# Walking the interface between a HicB family protein and an 82-residue minibinder

The target is a HicB family protein from bacteria, and the sequence shown may be only one domain of it. HicB proteins are best known as the antitoxin halves of bacterial toxin-antitoxin pairs.

Target sequence: MMRYRGYEARVEPDPRAGILHGEVVGIRDVITFQAESADQIEQAFHDSVDYYLGFCRRRGEHPETPGQ

Starting binder sequence: MKSLLEILREELSEIIKESKDKEELVKRFVKWEIRKALEHPIDPKDFAEVIAEVFSKHGIRYYFTDPASKKPEEEVKHNNLQ

The predicted pose of the binder on its target:
């Protein structure tokens, strides 16, 4: 399971589409990402967390953190 | 005859209503999203807008990232309507 900036993500392959897809776990918000390879999926995870945190900051909303 | 986008709205809404928890919702949603993208030539912006609209209508904050399309920080952002 991947970890970045205090978030954890689960990755599952989709053999039919030939991709990997991921979900940030431990929070209510739905944050997903996908990529074609293991190298790309880790980058997608980092980008999704960075985007989520930036988006919450722009809206003046407190981002969820795992364990809350 | 319903448009493709209206069909997509209805299908995603049903997935949300039928799913018992977040884990089931995400599993069904992701498989549905991938299948529809493979089956139909959908403008990615239109598809993302439909998804965000439906999730927002059901009180769900949704964020999606695909770095293969563009520059990661600038091109993979989603709007959350909630």

## The site

The binder met the target on two fronts. Its second helix, from about Lys22 to Leu38, lay over target residues that included Asp14, His21, Glu23 and Val30. Its strand, from Tyr62 to Asp66, ran beside the target strand from Val30 to Ala35, and the two backbones hydrogen-bonded to each other. Behind that strand, a target helix offered Ala44, Ser48, Tyr52 and Phe55.

Every structure here is a model, and every gain or loss in binding is a computed judgment, drawn from how a structure prediction model rated the interface; nothing was measured. Each variant below was built on the best design so far, and its swaps were kept only if the prediction improved.

## The helix face and the C-terminal tail

The first variant combined V26A, in the middle of the binding helix, with N80L, near the end of the chain. Val26 had packed against the target's Glu23 and Val30, and Asn80 against its Phe55. Predicted affinity decreased, and neither swap was kept. The model no longer placed the binder with confidence, so the new contacts could not be read. Alanine offers less hydrophobic surface than valine, which may have hurt, but the effect of Leu80 could not be separated from it.

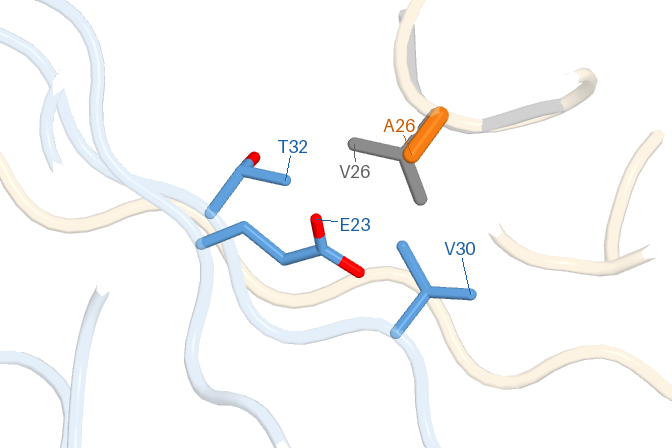
V26A laid onto the earlier design's pose, with the old side chain in gray, the new one in orange, and the target's Glu23, Val30 and Thr32 in blue. Dashes in these pictures mark polar contacts in a single prediction; the description keeps to bonds found in a majority of the models.

The second variant paired K22S with I34L, both on the helix. Lys22 had formed a salt bridge with the target's Glu23, and its side chain had hydrogen-bonded to the backbone of Val24, Ile27 and Asp29 while resting on Val30. Ile34 had packed on the target's Asp14. The pair was computed to be unfavorable and was dropped. No trustworthy pose emerged. Serine is short and uncharged, so it probably could not replace the lysine, though I34L may have contributed.

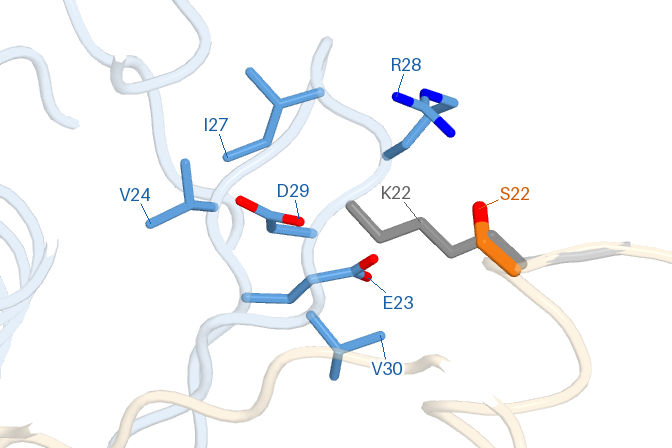
K22S laid onto the earlier design's pose, near the target's Glu23, Val24, Ile27, Arg28, Asp29 and Val30.

L38F, at the end of the helix, was tried together with N79E in the tail. Neither Leu38 nor Asn79 had held a steady contact with the target. The modelled interaction stayed about as strong as before, and the best design so far was left unchanged. Phe38 and Glu79 found no steady partners either, which fits the flat result.

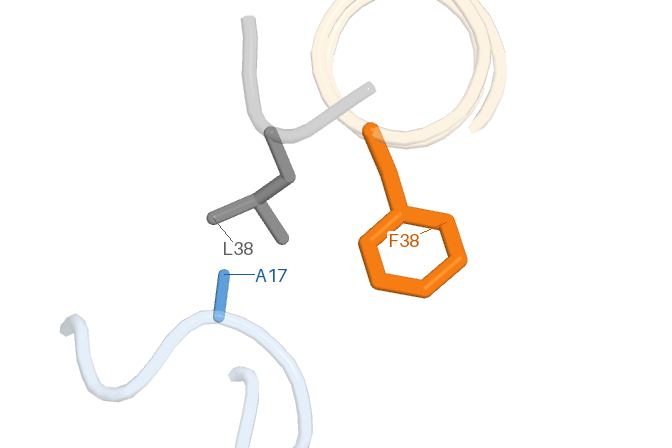
L38F at the end of the binder's helix, near the target's Ala17.

K77E reversed a charge in the tail, where Lys77 had made no steady contact with the target. Predicted affinity hardly moved, and the swap was not adopted. Glu77 came only marginally within reach of the target's Arg58. Elsewhere, the binder's Thr65 lost its backbone pairing with the target's Gln34. An opposite charge near Arg58 might have been expected to help, but so slight a contact probably counted for little.

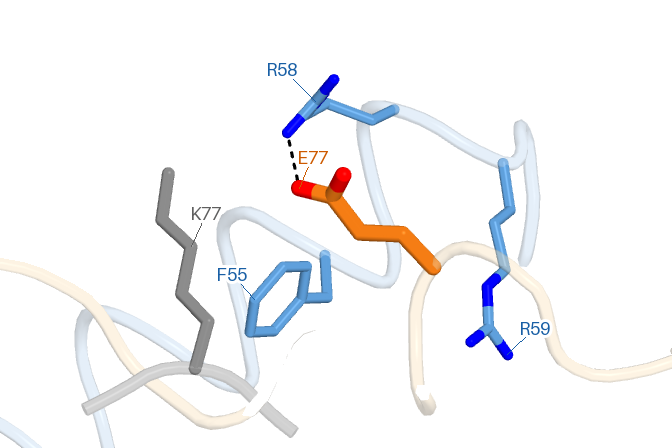
K77E with the old binder laid onto the new pose, near the target's Phe55, Arg58 and Arg59.

## The helix and the loop before the strand

Two isoleucines became tyrosines in the variant carrying I34Y and I60Y. Ile34, on the helix, had packed on the target's Asp14; Ile60, in the loop leading to the strand, had packed on its Val30. The computed binding was essentially unchanged, and neither swap was carried forward. Tyr34 turned to the target's Ala17 instead of Asp14, while Tyr60 kept Val30 and added Arg28. Thr65 again lost its backbone pairing with Gln34, so new contacts may simply have offset lost ones.

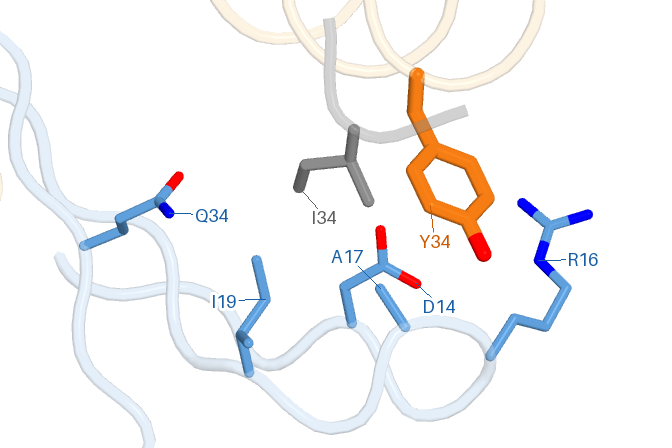
I34Y on the binder's helix, near the target's Asp14, Arg16, Ala17, Ile19 and Gln34.

K22Y was tried alone. Lys22 still had its salt bridge to the target's Glu23, its side-chain hydrogen bonds to the backbone of Val24, Ile27 and Asp29, and its packing on Val30. The modelled interaction got weaker, and Lys22 stayed. The binder was not placed confidently, so Tyr22's contacts are unknown. Tyrosine is large enough to fill space but carries no positive charge to set against Glu23, a plausible reason for the loss.

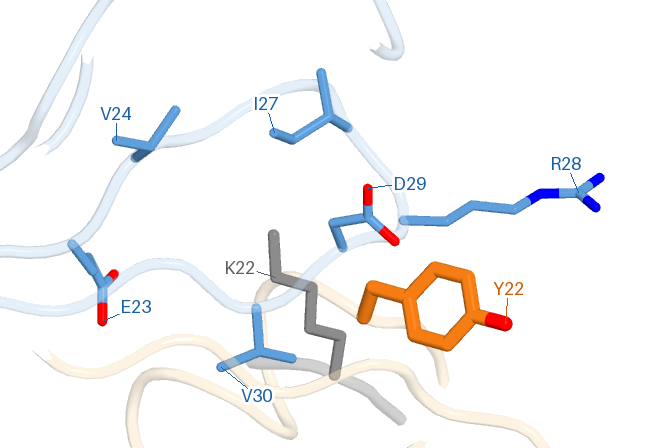
K22Y near the target's Glu23, Val24, Ile27, Arg28, Asp29 and Val30.

## The helix end and the strand's exit

The next variant joined L38Q with P67A. Leu38 had no steady contact; Pro67, just past the binder's strand, had packed on the target's Ala44. This pair was computed to be favorable, and both swaps entered the best design so far. Gln38's side chain hydrogen-bonded to the backbone of the target's Arg16 and packed on Ala17. Ala67 paired backbone to backbone with Gln34 and packed on Ala35. The binder's Arg35 also gained a salt bridge with the target's Asp14. Glutamine can hydrogen-bond where leucine cannot, and proline lacks the backbone N-H that alanine has, so either swap may have helped; their shares are unknown.

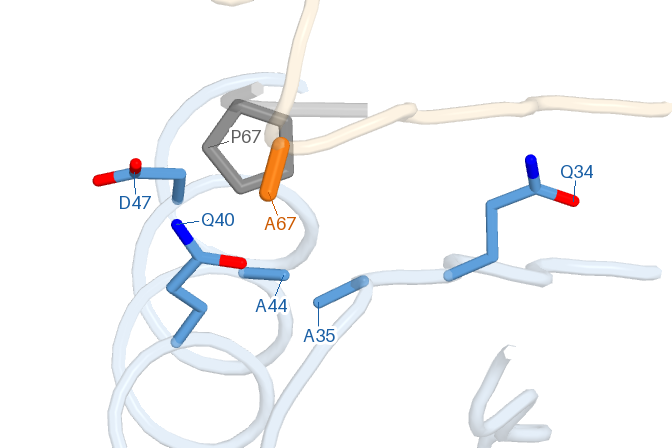
P67A just past the binder's strand, near the target's Gln34, Ala35, Gln40, Ala44 and Asp47.

K22H tested histidine in the lysine's place. In this design Lys22 hydrogen-bonded through its side chain to the backbone of the target's Val24, Ile27 and Asp29, and packed on Arg28 and Val30. Predicted affinity decreased, and the lysine was retained. Once more the model gave no dependable pose. Histidine is shorter than lysine and usually uncharged near neutral pH, which may be why it was a poor stand-in.

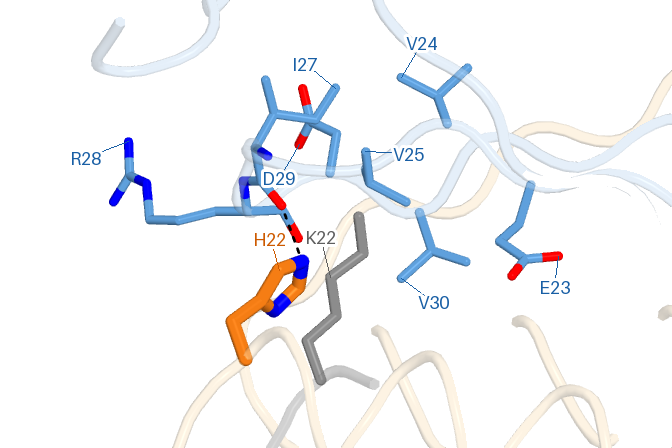
K22H near the target's Glu23, Val24, Val25, Ile27, Arg28, Asp29 and Val30.

I34Y was then paired with D66Q, at the end of the binder's strand. Ile34 now packed on the target's Ile19 and His21, and Asp66 both hydrogen-bonded to and packed on Gln34. The variant came out weaker in the computation, and both swaps were set aside. Tyr34 moved to the target's Ala17, Gln66 kept its packing but not its hydrogen bond, and Arg35 lost its salt bridge with Asp14. Giving up the hydrophobic contact with Ile19 may have mattered, but the two swaps cannot be untangled.

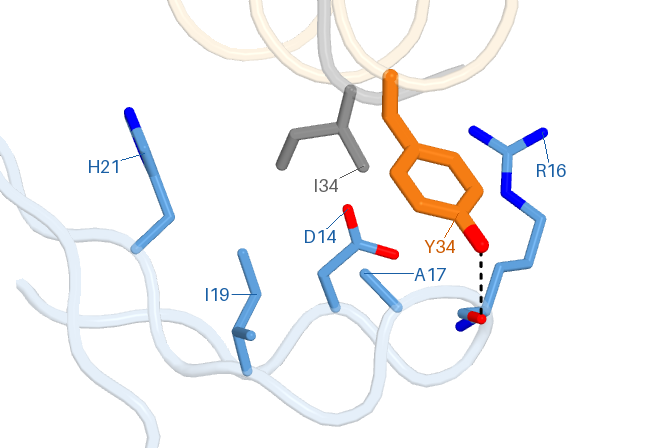
I34Y on the binder's helix, near the target's Asp14, Arg16, Ala17, Ile19 and His21.

T65Y, on the strand, was combined with V76S in the tail. Thr65 had paired through its backbone with the target's Thr32 and Gln34 and had packed on Ser48; Val76 had touched nothing steadily. There was no meaningful change in predicted affinity, and neither swap was kept. Tyr65 preserved the backbone pairing, packed on Ala44, Asp47 and Ser48, and hydrogen-bonded to Asp47. Arg35, however, lost its salt bridge with Asp14. That loss may have cancelled the gains around Tyr65.

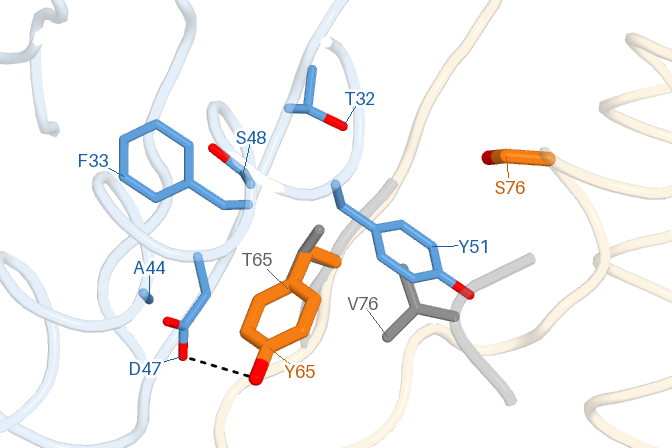
T65Y and V76S, with the target's Thr32, Phe33, Ala44, Asp47, Ser48 and Tyr51.

## The tail and the edge strand

E73D shortened an acidic side chain in the loop after the strand. Glu73 had no steady contact with the target. The modelled interaction got stronger, and Asp73 joined the best design so far. It made no steady contact itself. Nearby, the binder's Ala68 came to pack on the target's Glu36, and its His78 on Tyr51. The contacts do not show how so small a change, away from the target, produced the gain.

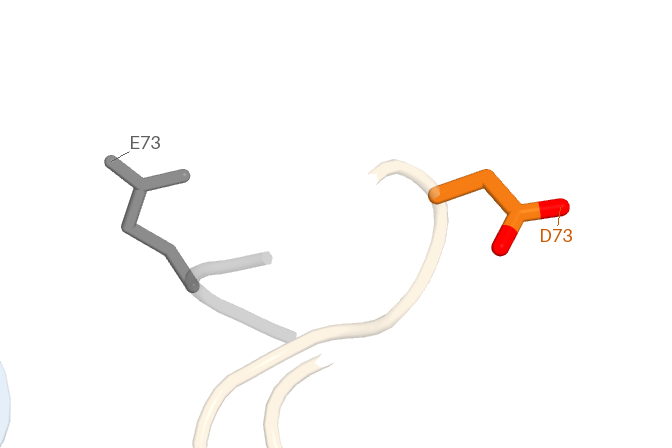
E73D with the old binder laid onto the new pose, at a position with no target residue close enough to be drawn.

Y63F removed one hydroxyl group from the middle of the binder's strand. Tyr63 had packed on the target's Asp29, Ile31, Tyr52 and Phe55, with its backbone paired to Val30 and Thr32. Predicted affinity increased, and Phe63 was carried forward. It kept all those contacts and added Tyr51, while the neighboring Thr65 gained a hydrogen bond to Ser48. The pocket is largely aromatic and hydrophobic, and the hydroxyl had no listed hydrogen bond there, so a purely nonpolar ring probably suited it better.

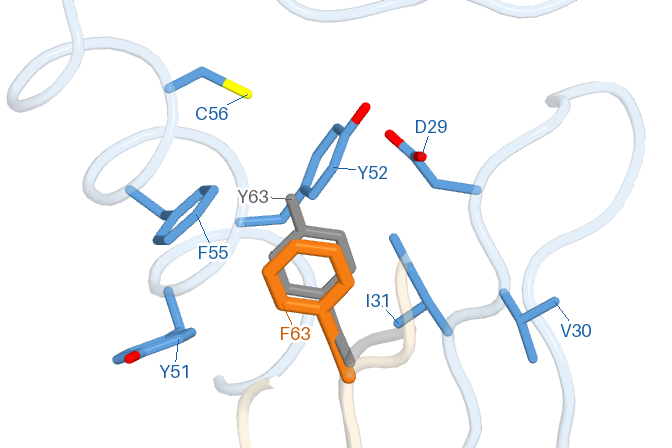
Y63F among the target's Asp29, Val30, Ile31, Tyr51, Tyr52, Phe55 and Cys56.

E33Q, on the helix, was tried with K71S, in the loop beyond the strand. Glu33 had only grazed the target's Gln34, and Lys71 had reached nothing. The combination was computed to be favorable, and both swaps were kept. Neither Gln33 nor Ser71 held a steady contact. The one new feature was the binder's Val30 packing on the target's Thr32. Both swaps removed a charge, but the contacts do not say whether that was the cause, or which swap mattered.

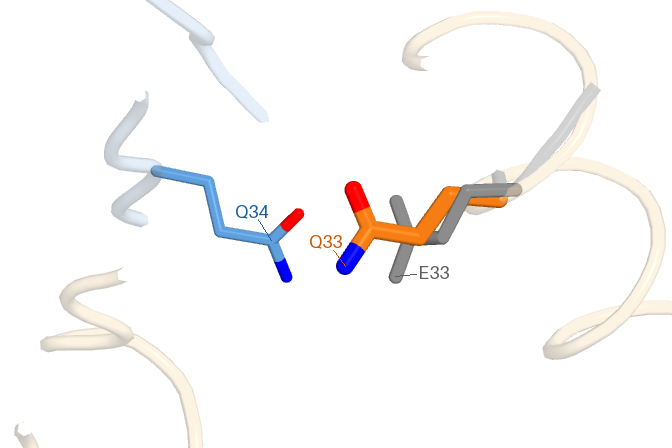
E33Q on the binder's helix, near the target's Gln34.

Y62F and T65I changed neighboring parts of the strand. Tyr62 had packed on the target's Val30; Thr65 had backbone pairing with Thr32 and Gln34, packing on Ala44 and a hydrogen bond to Ser48. Predicted affinity fell by a large margin, and both swaps were rejected. Phe62 still packed on Val30. Ile65 kept the backbone pairing and packed on Asp47 and Ser48, but its side chain cannot hydrogen-bond. Losing that bond to Ser48 is a likely part of the drop, though the variant did not isolate it.

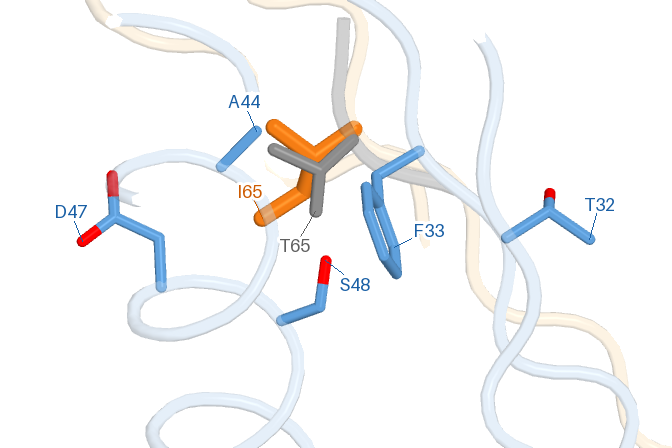
T65I on the binder's strand, near the target's Thr32, Phe33, Ala44, Asp47 and Ser48.

## The third helix, the loop and the strand

P44S and E49K both fell on the binder's third helix, where neither Pro44 nor Glu49 had touched the target steadily. The computed binding stayed level, and the original residues remained. Ser44 and Lys49 made no steady contacts, although the binder's Asn80 gained a hydrogen bond to the target's Tyr51. With both positions away from the interface, little effect was to be expected.

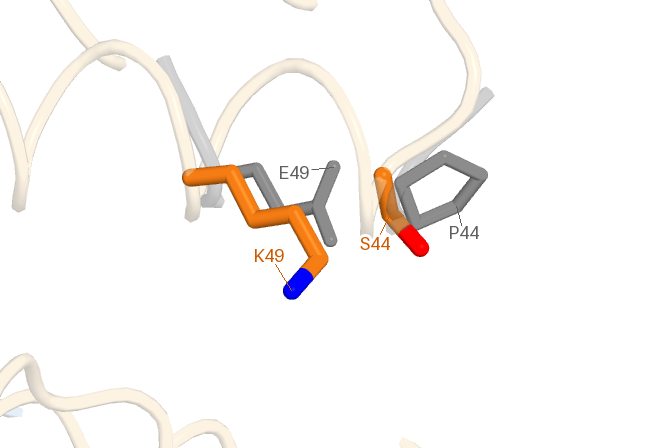
P44S and E49K on the binder's third helix, with no target residue close enough to be drawn.

E23R, at the start of the binding helix, came with R61K, at the entrance to the strand. The binder's Glu23 had made no steady contact. Arg61 had formed salt bridges with the target's Asp29 and Glu61, and had paired backbone to backbone with Val30. The modelled interaction became far weaker, and neither swap was kept. Arg23 landed beside the target's Arg10, a like charge. Lys61 held its salt bridge to Glu61 and the Val30 pairing, but not the salt bridge to Asp29. Charge may explain the loss at either position, and the two were not separated.

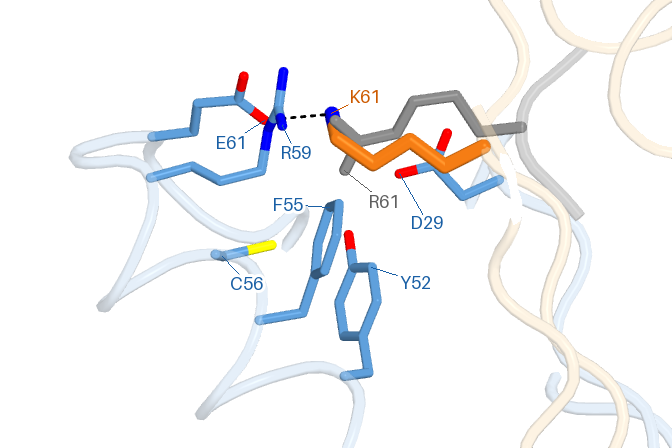
R61K at the entrance to the binder's strand, near the target's Asp29, Tyr52, Phe55, Cys56, Arg59 and Glu61.

V30I, on the helix, was joined with F64R, on the strand. The binder's Val30 had packed on the target's His21 and Thr32, and Phe64 on its Phe33 and Gln34. Predicted affinity decreased, and the best design so far stood. Ile30 kept the same neighbors. Arg64 hydrogen-bonded to Gln34 but no longer packed on Phe33, and Thr65 lost its hydrogen bond to Ser48. Replacing an aromatic ring beside Phe33 with a charged chain was the likelier cost, but V30I cannot be cleared.

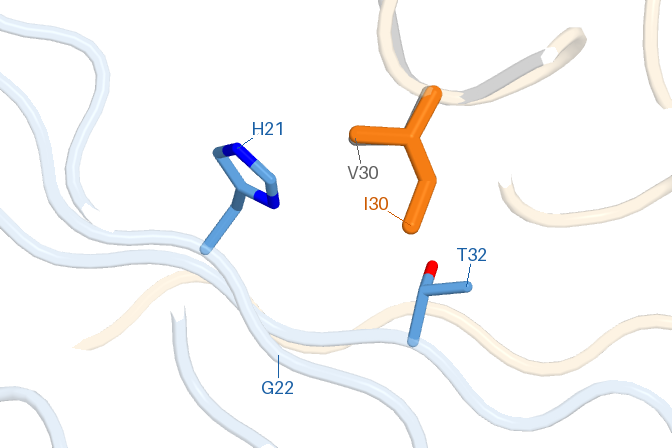
V30I on the binder's helix, near the target's His21, Gly22 and Thr32.

F63Y put the hydroxyl back in the middle of the strand. Phe63 had packed on the target's Asp29, Ile31, Tyr51, Tyr52 and Phe55, with backbone pairing to Val30 and Thr32. The swap was computed to be unfavorable, and Phe63 was retained. Tyr63 kept the pairing and its packing on Ile31, Tyr52 and Phe55, but lost Asp29 and Tyr51; Thr65 also gave up its hydrogen bond to Ser48. A polar group in a mostly hydrophobic pocket is the probable reason.

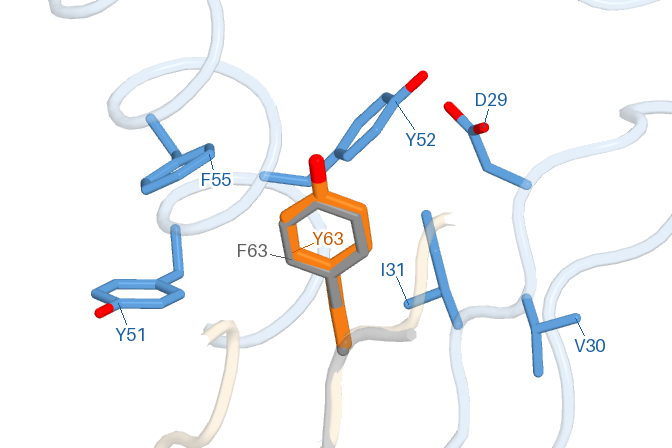
F63Y among the target's Asp29, Val30, Ile31, Tyr51, Tyr52 and Phe55.

## The finished interface

The overall best design carried E33Q, L38Q, Y63F, P67A, K71S and E73D. Its predicted affinity was far higher than the starting design's, and its interface was modelled with confidence.

Final binder sequence: MKSLLEILREELSEIIKESKDKEELVKRFVKWQIRKAQEHPIDPKDFAEVIAEVFSKHGIRYFFTDAASKSPDEEVKHNNLQ

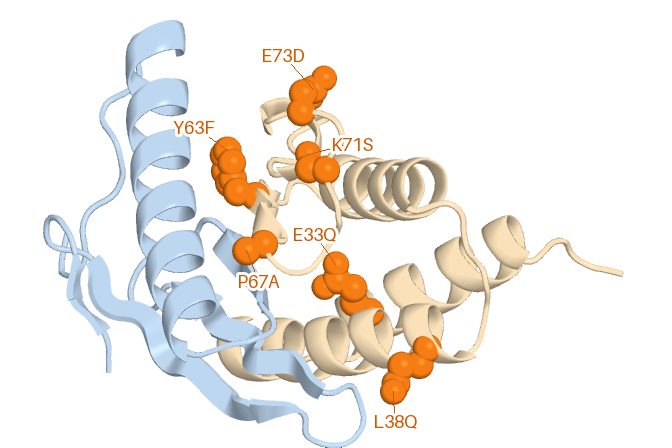
The whole final complex, with the target in pale blue, the binder in pale orange, and the side chains that differ from the start as orange spheres.

## What this target wants from a binder

The predictions favor a strand laid along the target's Val30 to Ala35, with a helix covering the neighboring surface. At the strand's center, position 63 wants a nonpolar aromatic ring: phenylalanine did better than tyrosine in both directions of the swap, among Ile31, Tyr51, Tyr52 and Phe55.

On the helix, position 22 wants lysine. Serine, tyrosine and histidine all lowered the prediction, the last two as lone swaps. The lysine's reach to the backbone of Ile27 and Asp29 seems hard to replace. At position 38, glutamine looks useful for its hydrogen bond to Arg16's backbone, while phenylalanine brought nothing; the credit is shared with P67A, which added backbone pairing with Gln34. Position 34 seems to prefer isoleucine once it rests on Ile19 and His21, although tyrosine was neutral in the earlier design.

Other lessons are more tentative, because the swaps came in pairs. Position 65 appears to want a side chain that can hydrogen-bond to the target's helix: threonine reached Ser48, tyrosine reached Asp47 without net gain, and isoleucine appeared in a much weaker variant. Arginine at position 61 suits acidic Asp29 and Glu61, and an aromatic at position 64 suits Phe33. Valine at position 26 is probably worth keeping for its packing on Val30.

What to avoid, on these predictions, is positive charge near Arg10, lost hydrophobic contact along the strand, and any trade of Lys22. Some gains, such as E73D, came from residues that never touched the target, a reminder that visible contacts do not explain everything the model rewards.